A nanobody against a gamma-butyrobetaine hydroxylase-like domain

A tryptophan sat in the middle of the site, on a helix lined with alanines and glutamates, with an arginine and a loop nearby. The surface belonged to a gamma-butyrobetaine hylase-like N-terminal domain-containing protein, and the binder was a nanobody of 113 residues. All structures and binding effects were computed, and none was measured.

Target sequence: MSAAPLVPTELRLRRAERRLEVAWPDGVRHSLPAEYLRAESPSAEVQGHGPGQKKLVSGRRHVGIMALEPVGHYAVRILFDDLHDTGIYSWTVLRRMGEEQEAWWPAYEAELASKGLSRDPSARPDRAEAGGACKTNGCG

Starting nanobody: EVQLVESGGGVVQPGGSLRLSCVASRIIFNSRYMAWYRQTPGNQRDWLATILSNGIATYADSVKGRFTVSRDNAKNTVYLQMNSLRPEDTALYYCRDRYGIYWGQGTLVTVSS

Computed backbone of the complex, before any changes:
Amino acid sequence: MSAAPLVPTELRLRRAERRLEVAWPDGVRHSLPAEYLRAESPSAEVQGHGPGQKKLVSGRRHVGIMALEPVGHYAVRILFDDLHDTGIYSWTVLRRMGEEQEAWWPAYEAELASKGLSRDPSARPDRAEAGGACKTNGCG
Amino acid sequence: EVQLVESGGGVVQPGGSLRLSCVASRIIFNSRYMAWYRQTPGNQRDWLATILSNGIATYADSVKGRFTVSRDNAKNTVYLQMNSLRPEDTALYYCRDRYGIYWGQGTLVTVSS
């Protein structure tokens, strides 16, 4: 009944649907799109402070998850098919992302629009011309 | 640490208007966005509106067209203008930034005749 240690009871990768499904001990279930996970990646090298504040991820409408790698007992690292693999998602981060999806996703879309950016990868030369370079060969 | 103070709540008749304020410290106000939520007893907090640092706002469907969020960076303040208030808008109202862990005390809005 207590929720002090928020550790998922299940992580299910729905590869074809590009979603990560998370079940929690309190009965909550979240279905997190890969794009949302990618856009909100907790990767330390890009957010936060100072001049590097402009890490608005775009062009990832079709991003997929290649693998999940446990990190200790407190997190999972998510390997995306655009080769981003530096995001370590603690259980607290995953829980917060699930709880805030309704608020965070529209803000992300509005921020893209305000900067003339798109979720669509059609303007990304490495994706459009390399034929989805990460589907089998780029993911190693 | 609590760095946000909500104010401006009160009693108002149905159809009335009220303007809430959220005063933030510089540390919190430097985040990319601030959001408003509300809570009735026994229920989860509901997201209402978000304002980005550049002034762009997004709204939950339940309040779109009636509520407007705005910010005044010189005063480190975010506002929620609530119009056409209904009894179901009666709640405790909170503001929080993207990275906030703690909730403030909130400000109570009561809509009744």

Numbering runs sequentially along each chain. The tryptophan was the target's W104, and the nanobody initially met it with Y33 in CDR1 and R98 in CDR3. Each round made replacements in the template, the best nanobody so far, and compared the result with it.

The first round tried L52→V in CDR2, where the leucine rested against the target's E111. The variant was predicted to be a far weaker hit than the template, and could not be placed on the target with confidence. Valine is a carbon shorter, so it may have lacked the reach this position needed.

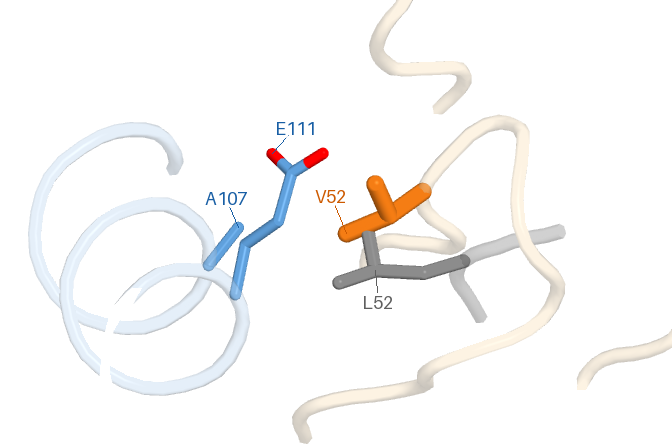
L52→V near the target's A107 and E111, with the old side chain in gray, the new one in orange and target residues in blue. Each close-up shows one of several predicted models, with close polar atoms joined by dashes; the text counts only contacts that most of the models share.

Next came T50→L and T58→L, both in CDR2. T50 grazed the target's A103 and A107, and T58 lay against its P106. Introduced into the template, the pair produced a large loss in predicted binding, and no reliable binding geometry emerged. Two bulkier side chains may have crowded the helix, though neither could be blamed individually.

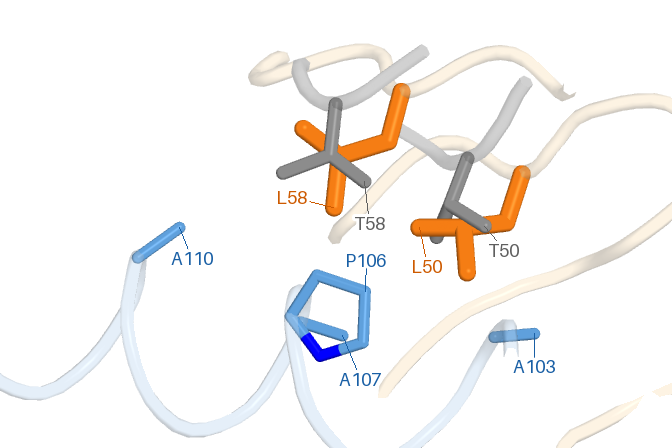
T50→L and T58→L beside the target's A103, P106, A107 and A110.

In CDR1, S31→K was combined with R32→L. The serine had no lasting contact, while the arginine formed a salt bridge with the target's E111. With these adopted, the target was expected to be held more tightly, and the variant became the template. K31 also made no lasting contact, but L32 settled against G52 in the target's loop. Glycine leaves its backbone exposed for a nonpolar neighbor to cover, which may have outweighed the lost bridge, although the two replacements were not separated.

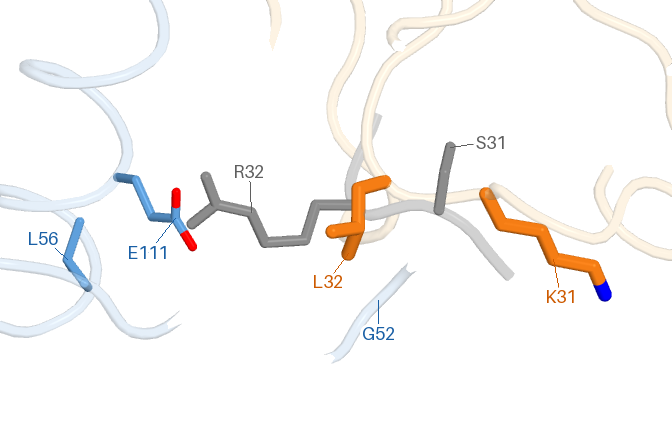
S31→K and R32→L with the target's G52, L56 and E111.

I56→G removed a CDR2 side chain that leaned on the target's S114. This binder was a weaker predicted hit than the template. The glycine made no persistent contact, and the nanobody's R98 stopped resting on the target's K54. The isoleucine probably supplied useful cover at this end of the helix, and glycine may also have loosened the loop.

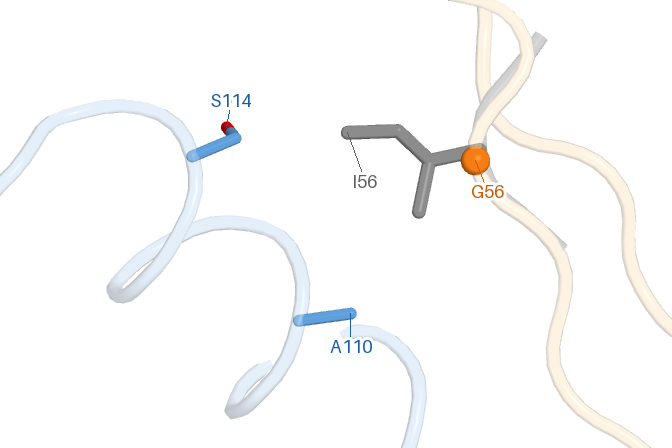
I56→G near the target's A110 and S114.

The following round paired T58→I, at the contact with the target's P106, with R96→T in CDR3. The nanobody's R96 formed a salt bridge with the target's E100, despite lying near the target's own arginine, also numbered R96. Together the replacements caused a large drop in computed binding and left the nanobody's placement uncertain. Threonine cannot make that bridge, a plausible cause, but the added bulk at 58 could have contributed.

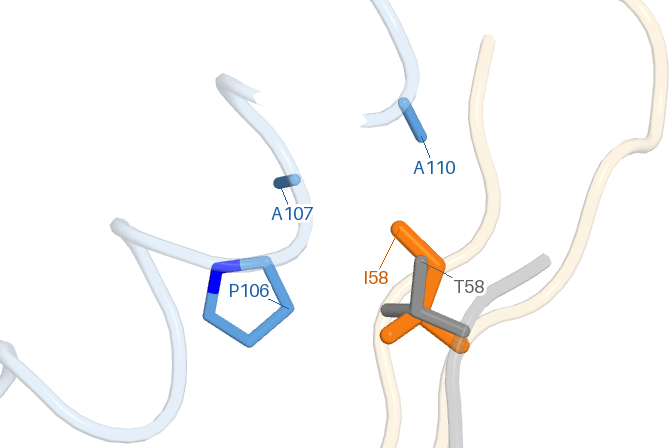
T58→I beside the target's P106, A107 and A110.

L32→R and L52→I changed the leucines that touched the target's G52 and E111, respectively. Had they been adopted, the predicted hold on the target would have been weaker. I52 still lay against E111, whereas the restored arginine found no steady partner and did not recover its original bridge. That pointed toward the lost loop contact at 32, without proving it.

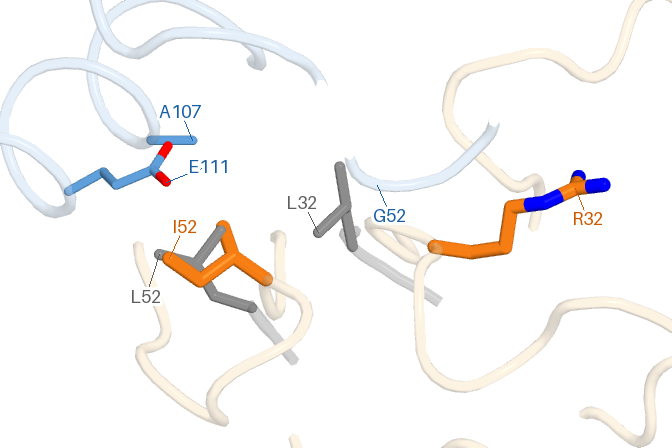
L32→R and L52→I with the target's G52, A107 and E111.

L32→S and R96→S put serines in place of the leucine on the target's G52 and the arginine paired with its E100. The resulting binder was modelled as a much weaker hit, with no dependable position on the target. Serine offers neither a broad nonpolar surface nor a positive charge, so either loss, or both, could have been responsible.

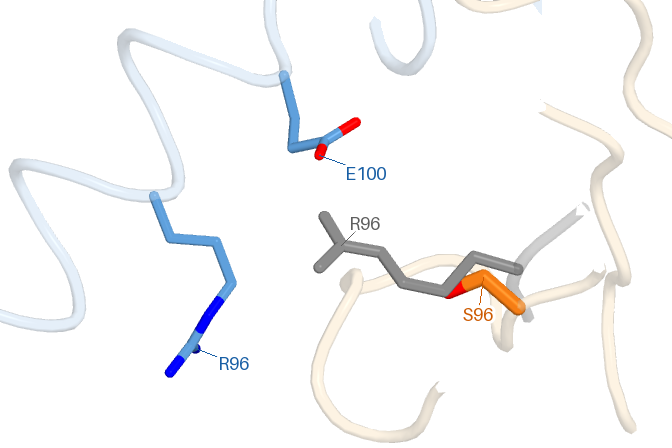
R96→S near the target's R96 and E100.

R96→D and R98→I replaced both CDR3 arginines. The first bridged to the target's E100. The second bridged to its E40, lay against W104 and the like-charged K54, and made a backbone hydrogen bond to the target's R96. In the template, the pair brought a steep loss in predicted binding, and no trustworthy complex resulted. Aspartate would face E100 with the same charge, and that repulsion was a reasonable suspect, though the effect of the isoleucine remained unknown.

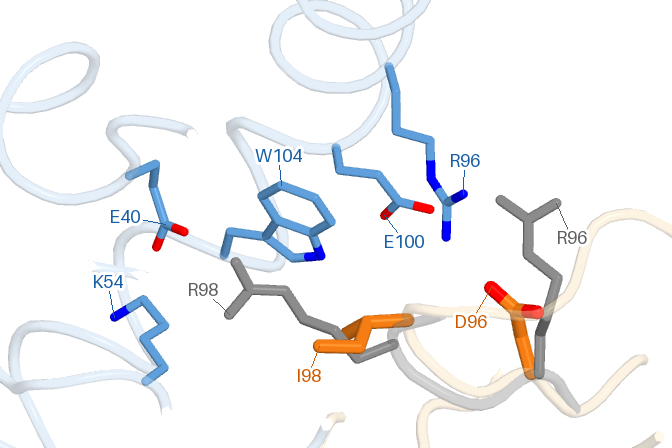
R96→D and R98→I, laid onto the earlier design's pose, with the target's E40, K54, R96, E100 and W104.

T50→M came with Y102→H in CDR3. The threonine brushed the target's A103 and A107, and the tyrosine had no regular contact. With both in place, the target was predicted to be held more weakly. M50 only skimmed A103, W104 and A107, and H102 made no steady contact. The nanobody's Y33 gained a hydrogen bond and packing with the target's E111, and L52 reached A107, while W47 lost P106. These mixed shifts did not explain the decline.

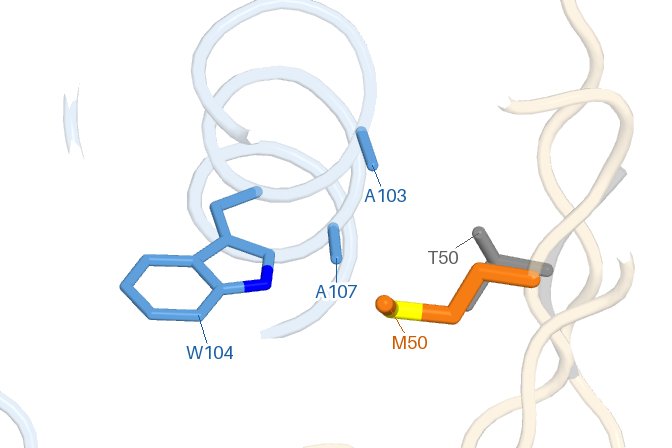
T50→M near the target's A103, W104 and A107.

I28→P in CDR1 and I101→E in CDR3 replaced two isoleucines, neither in steady touch with the target. This binder was a stronger predicted hit and became the template. P28 met the target's P51, and E101 came just within reach of the target's R96. The nanobody's L32 now also lay on P51, and Y33 rested against E111 and hydrogen-bonded to it. In exchange, its W47, R98 and Y99 lost packing against the target's P106, K54 and P51, respectively. Proline may have steadied CDR1 against the target's loop, and glutamate suits a neighboring arginine, but the credit could not be divided.

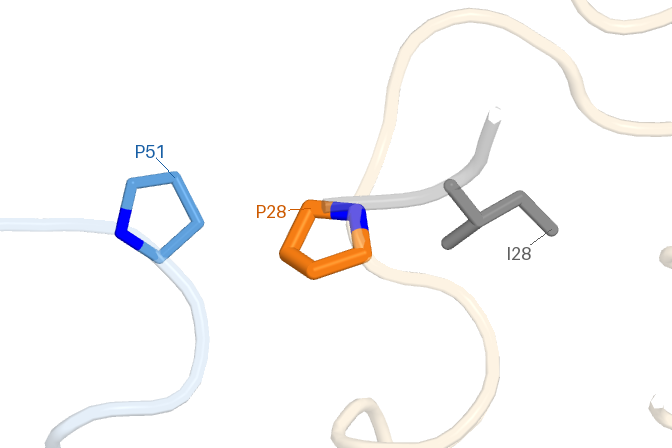
I28→P beside the target's P51, with the old binder laid onto the new pose.

R96→V and Y99→F were then tried in CDR3. The arginine still paired with the target's E100. The tyrosine hydrogen-bonded to the target's E40, lay against E40, K54 and W104, and bonded through the backbone to the target's R96. Introducing the pair produced a large computed loss in binding, with no convincing placement. It removed both a positive charge and a hydroxyl, so two glutamates probably lost their partners at once.

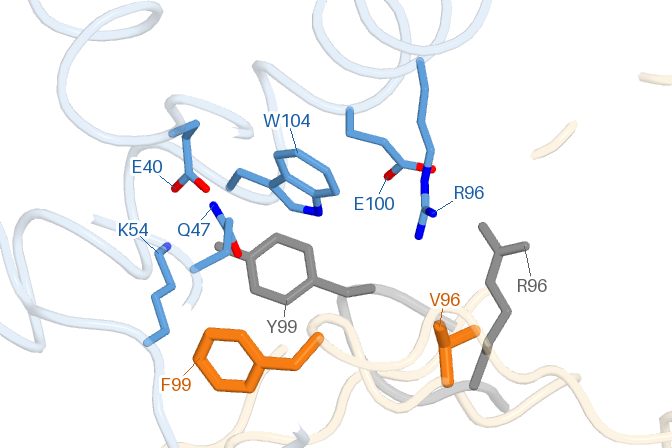
R96→V and Y99→F with the target's E40, Q47, K54, R96, E100 and W104.

Another round combined L32→R with Y99→F, changing the leucine on the target's P51 and the tyrosine among its E40, K54 and W104. Adopting them was expected to leave the target far more weakly held. R32 had no stable contact, F99 merely grazed the target's R96, and the nanobody's R98 lost a backbone hydrogen bond to W104. The missing hydroxyl may have anchored the ring at E40, though the change at 32 probably shared the cost.

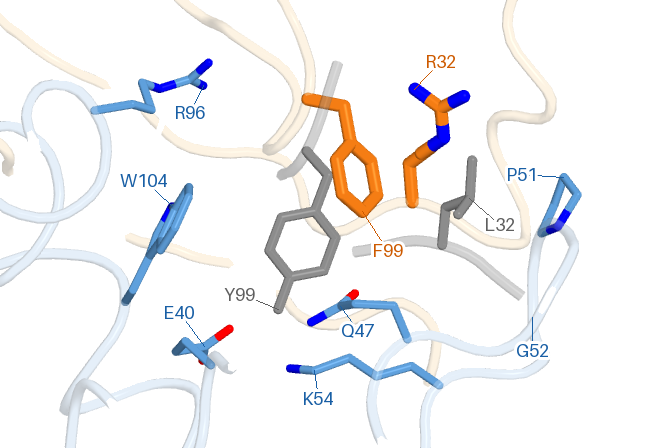
L32→R and Y99→F with the target's E40, Q47, P51, G52, K54, R96 and W104.

R98→H was tested alone. In this template the arginine lay on the target's W104, made backbone hydrogen bonds to W104 and the target's R96, and sat near the positive K54, with no bridge to E40. The histidine binder was predicted to be a stronger hit and was carried forward. H98 fitted against A103 and W104, keeping the backbone bond to W104 but not the other. The nanobody's E101 gained a salt bridge with the target's R96, while Y37 lost packing against E100. A compact, largely neutral ring likely suited the tryptophan and eased repulsion from K54.

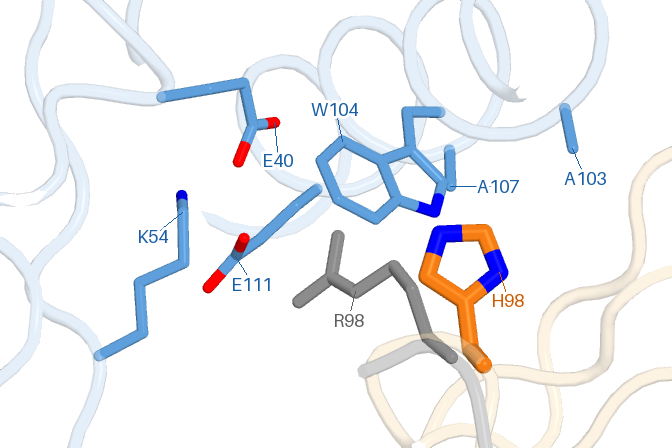
R98→H with the target's E40, K54, A103, W104, A107 and E111.

L52→I was tried by itself, on a leucine that now touched the target's A107, A110 and E111. It produced essentially no net change in predicted binding, and the template stayed. I52 retained only the E111 contact. Isoleucine matches leucine in size, which may explain why it was tolerated where the smaller valine had not been.

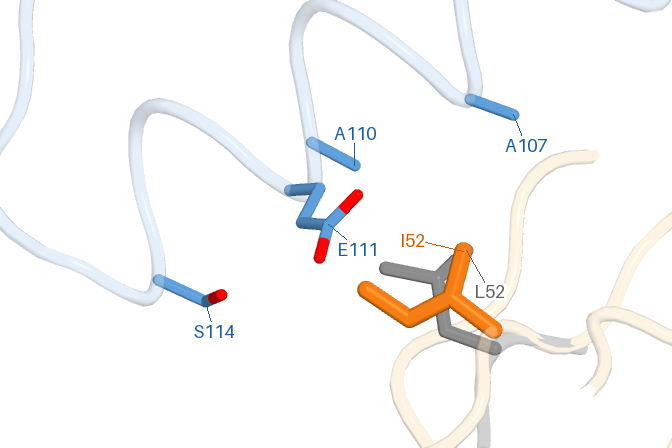
L52→I near the target's A107, A110, E111 and S114.

T58→V swapped a hydroxyl for a methyl in the residue against the target's P106. With it, the target was expected to be held about equally tightly, so the template was kept. V58 touched both P106 and A107. The two side chains have similar shapes, which suggested that the hydroxyl mattered little here.

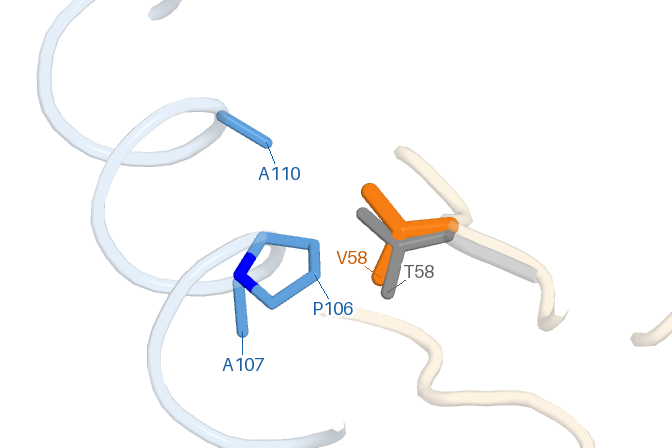
T58→V beside the target's P106, A107 and A110.

The best design overall carried I28→P, S31→K, R32→L, R98→H and I101→E. It was predicted to bind far better than the starting nanobody, with a confidently modelled interface.

Final nanobody: EVQLVESGGGVVQPGGSLRLSCVASRIPFNKLYMAWYRQTPGNQRDWLATILSNGIATYADSVKGRFTVSRDNAKNTVYLQMNSLRPEDTALYYCRDHYGEYWGQGTLVTVSS

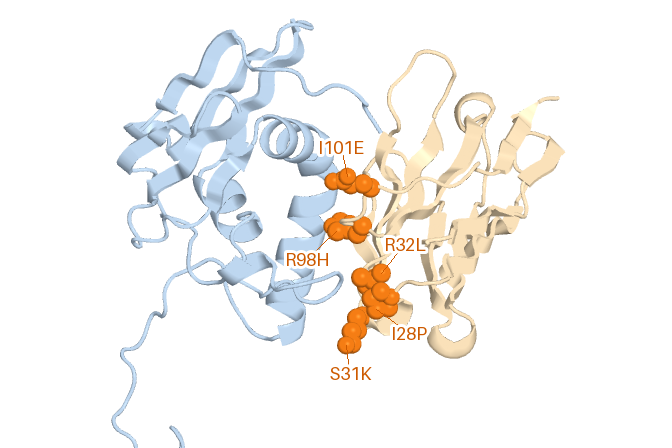
The final complex, with the target in pale blue, the binder in pale orange and side chains that differ from the start as orange spheres.

The predictions favored a CDR3 that matched the chemistry around the target's W104: histidine at 98 against the tryptophan, tyrosine at 99 bonded to E40, arginine at 96 for E100, and glutamate at 101 for the target's R96. The nanobody's Y37 and G100 added hydrogen bonds to the target's E100 and R96, respectively. Every variant lacking the nanobody's R96 or Y99 fared much worse, though each also carried another replacement.

On the target's loop, the predictions favored nonpolar cover for P51, from proline at 28 and leucine at 32. Along the helix, the nanobody's W47 covered E102 and A103, Y33 met A107 and E111, and N54 bonded to S114. There the models preferred leucine or isoleucine at 52, isoleucine at 56, and threonine or valine at 58. They argued against shrinking 52 or 56 and, less certainly because these changes came in pairs, against enlarging 50 or 58 or returning arginine to 32.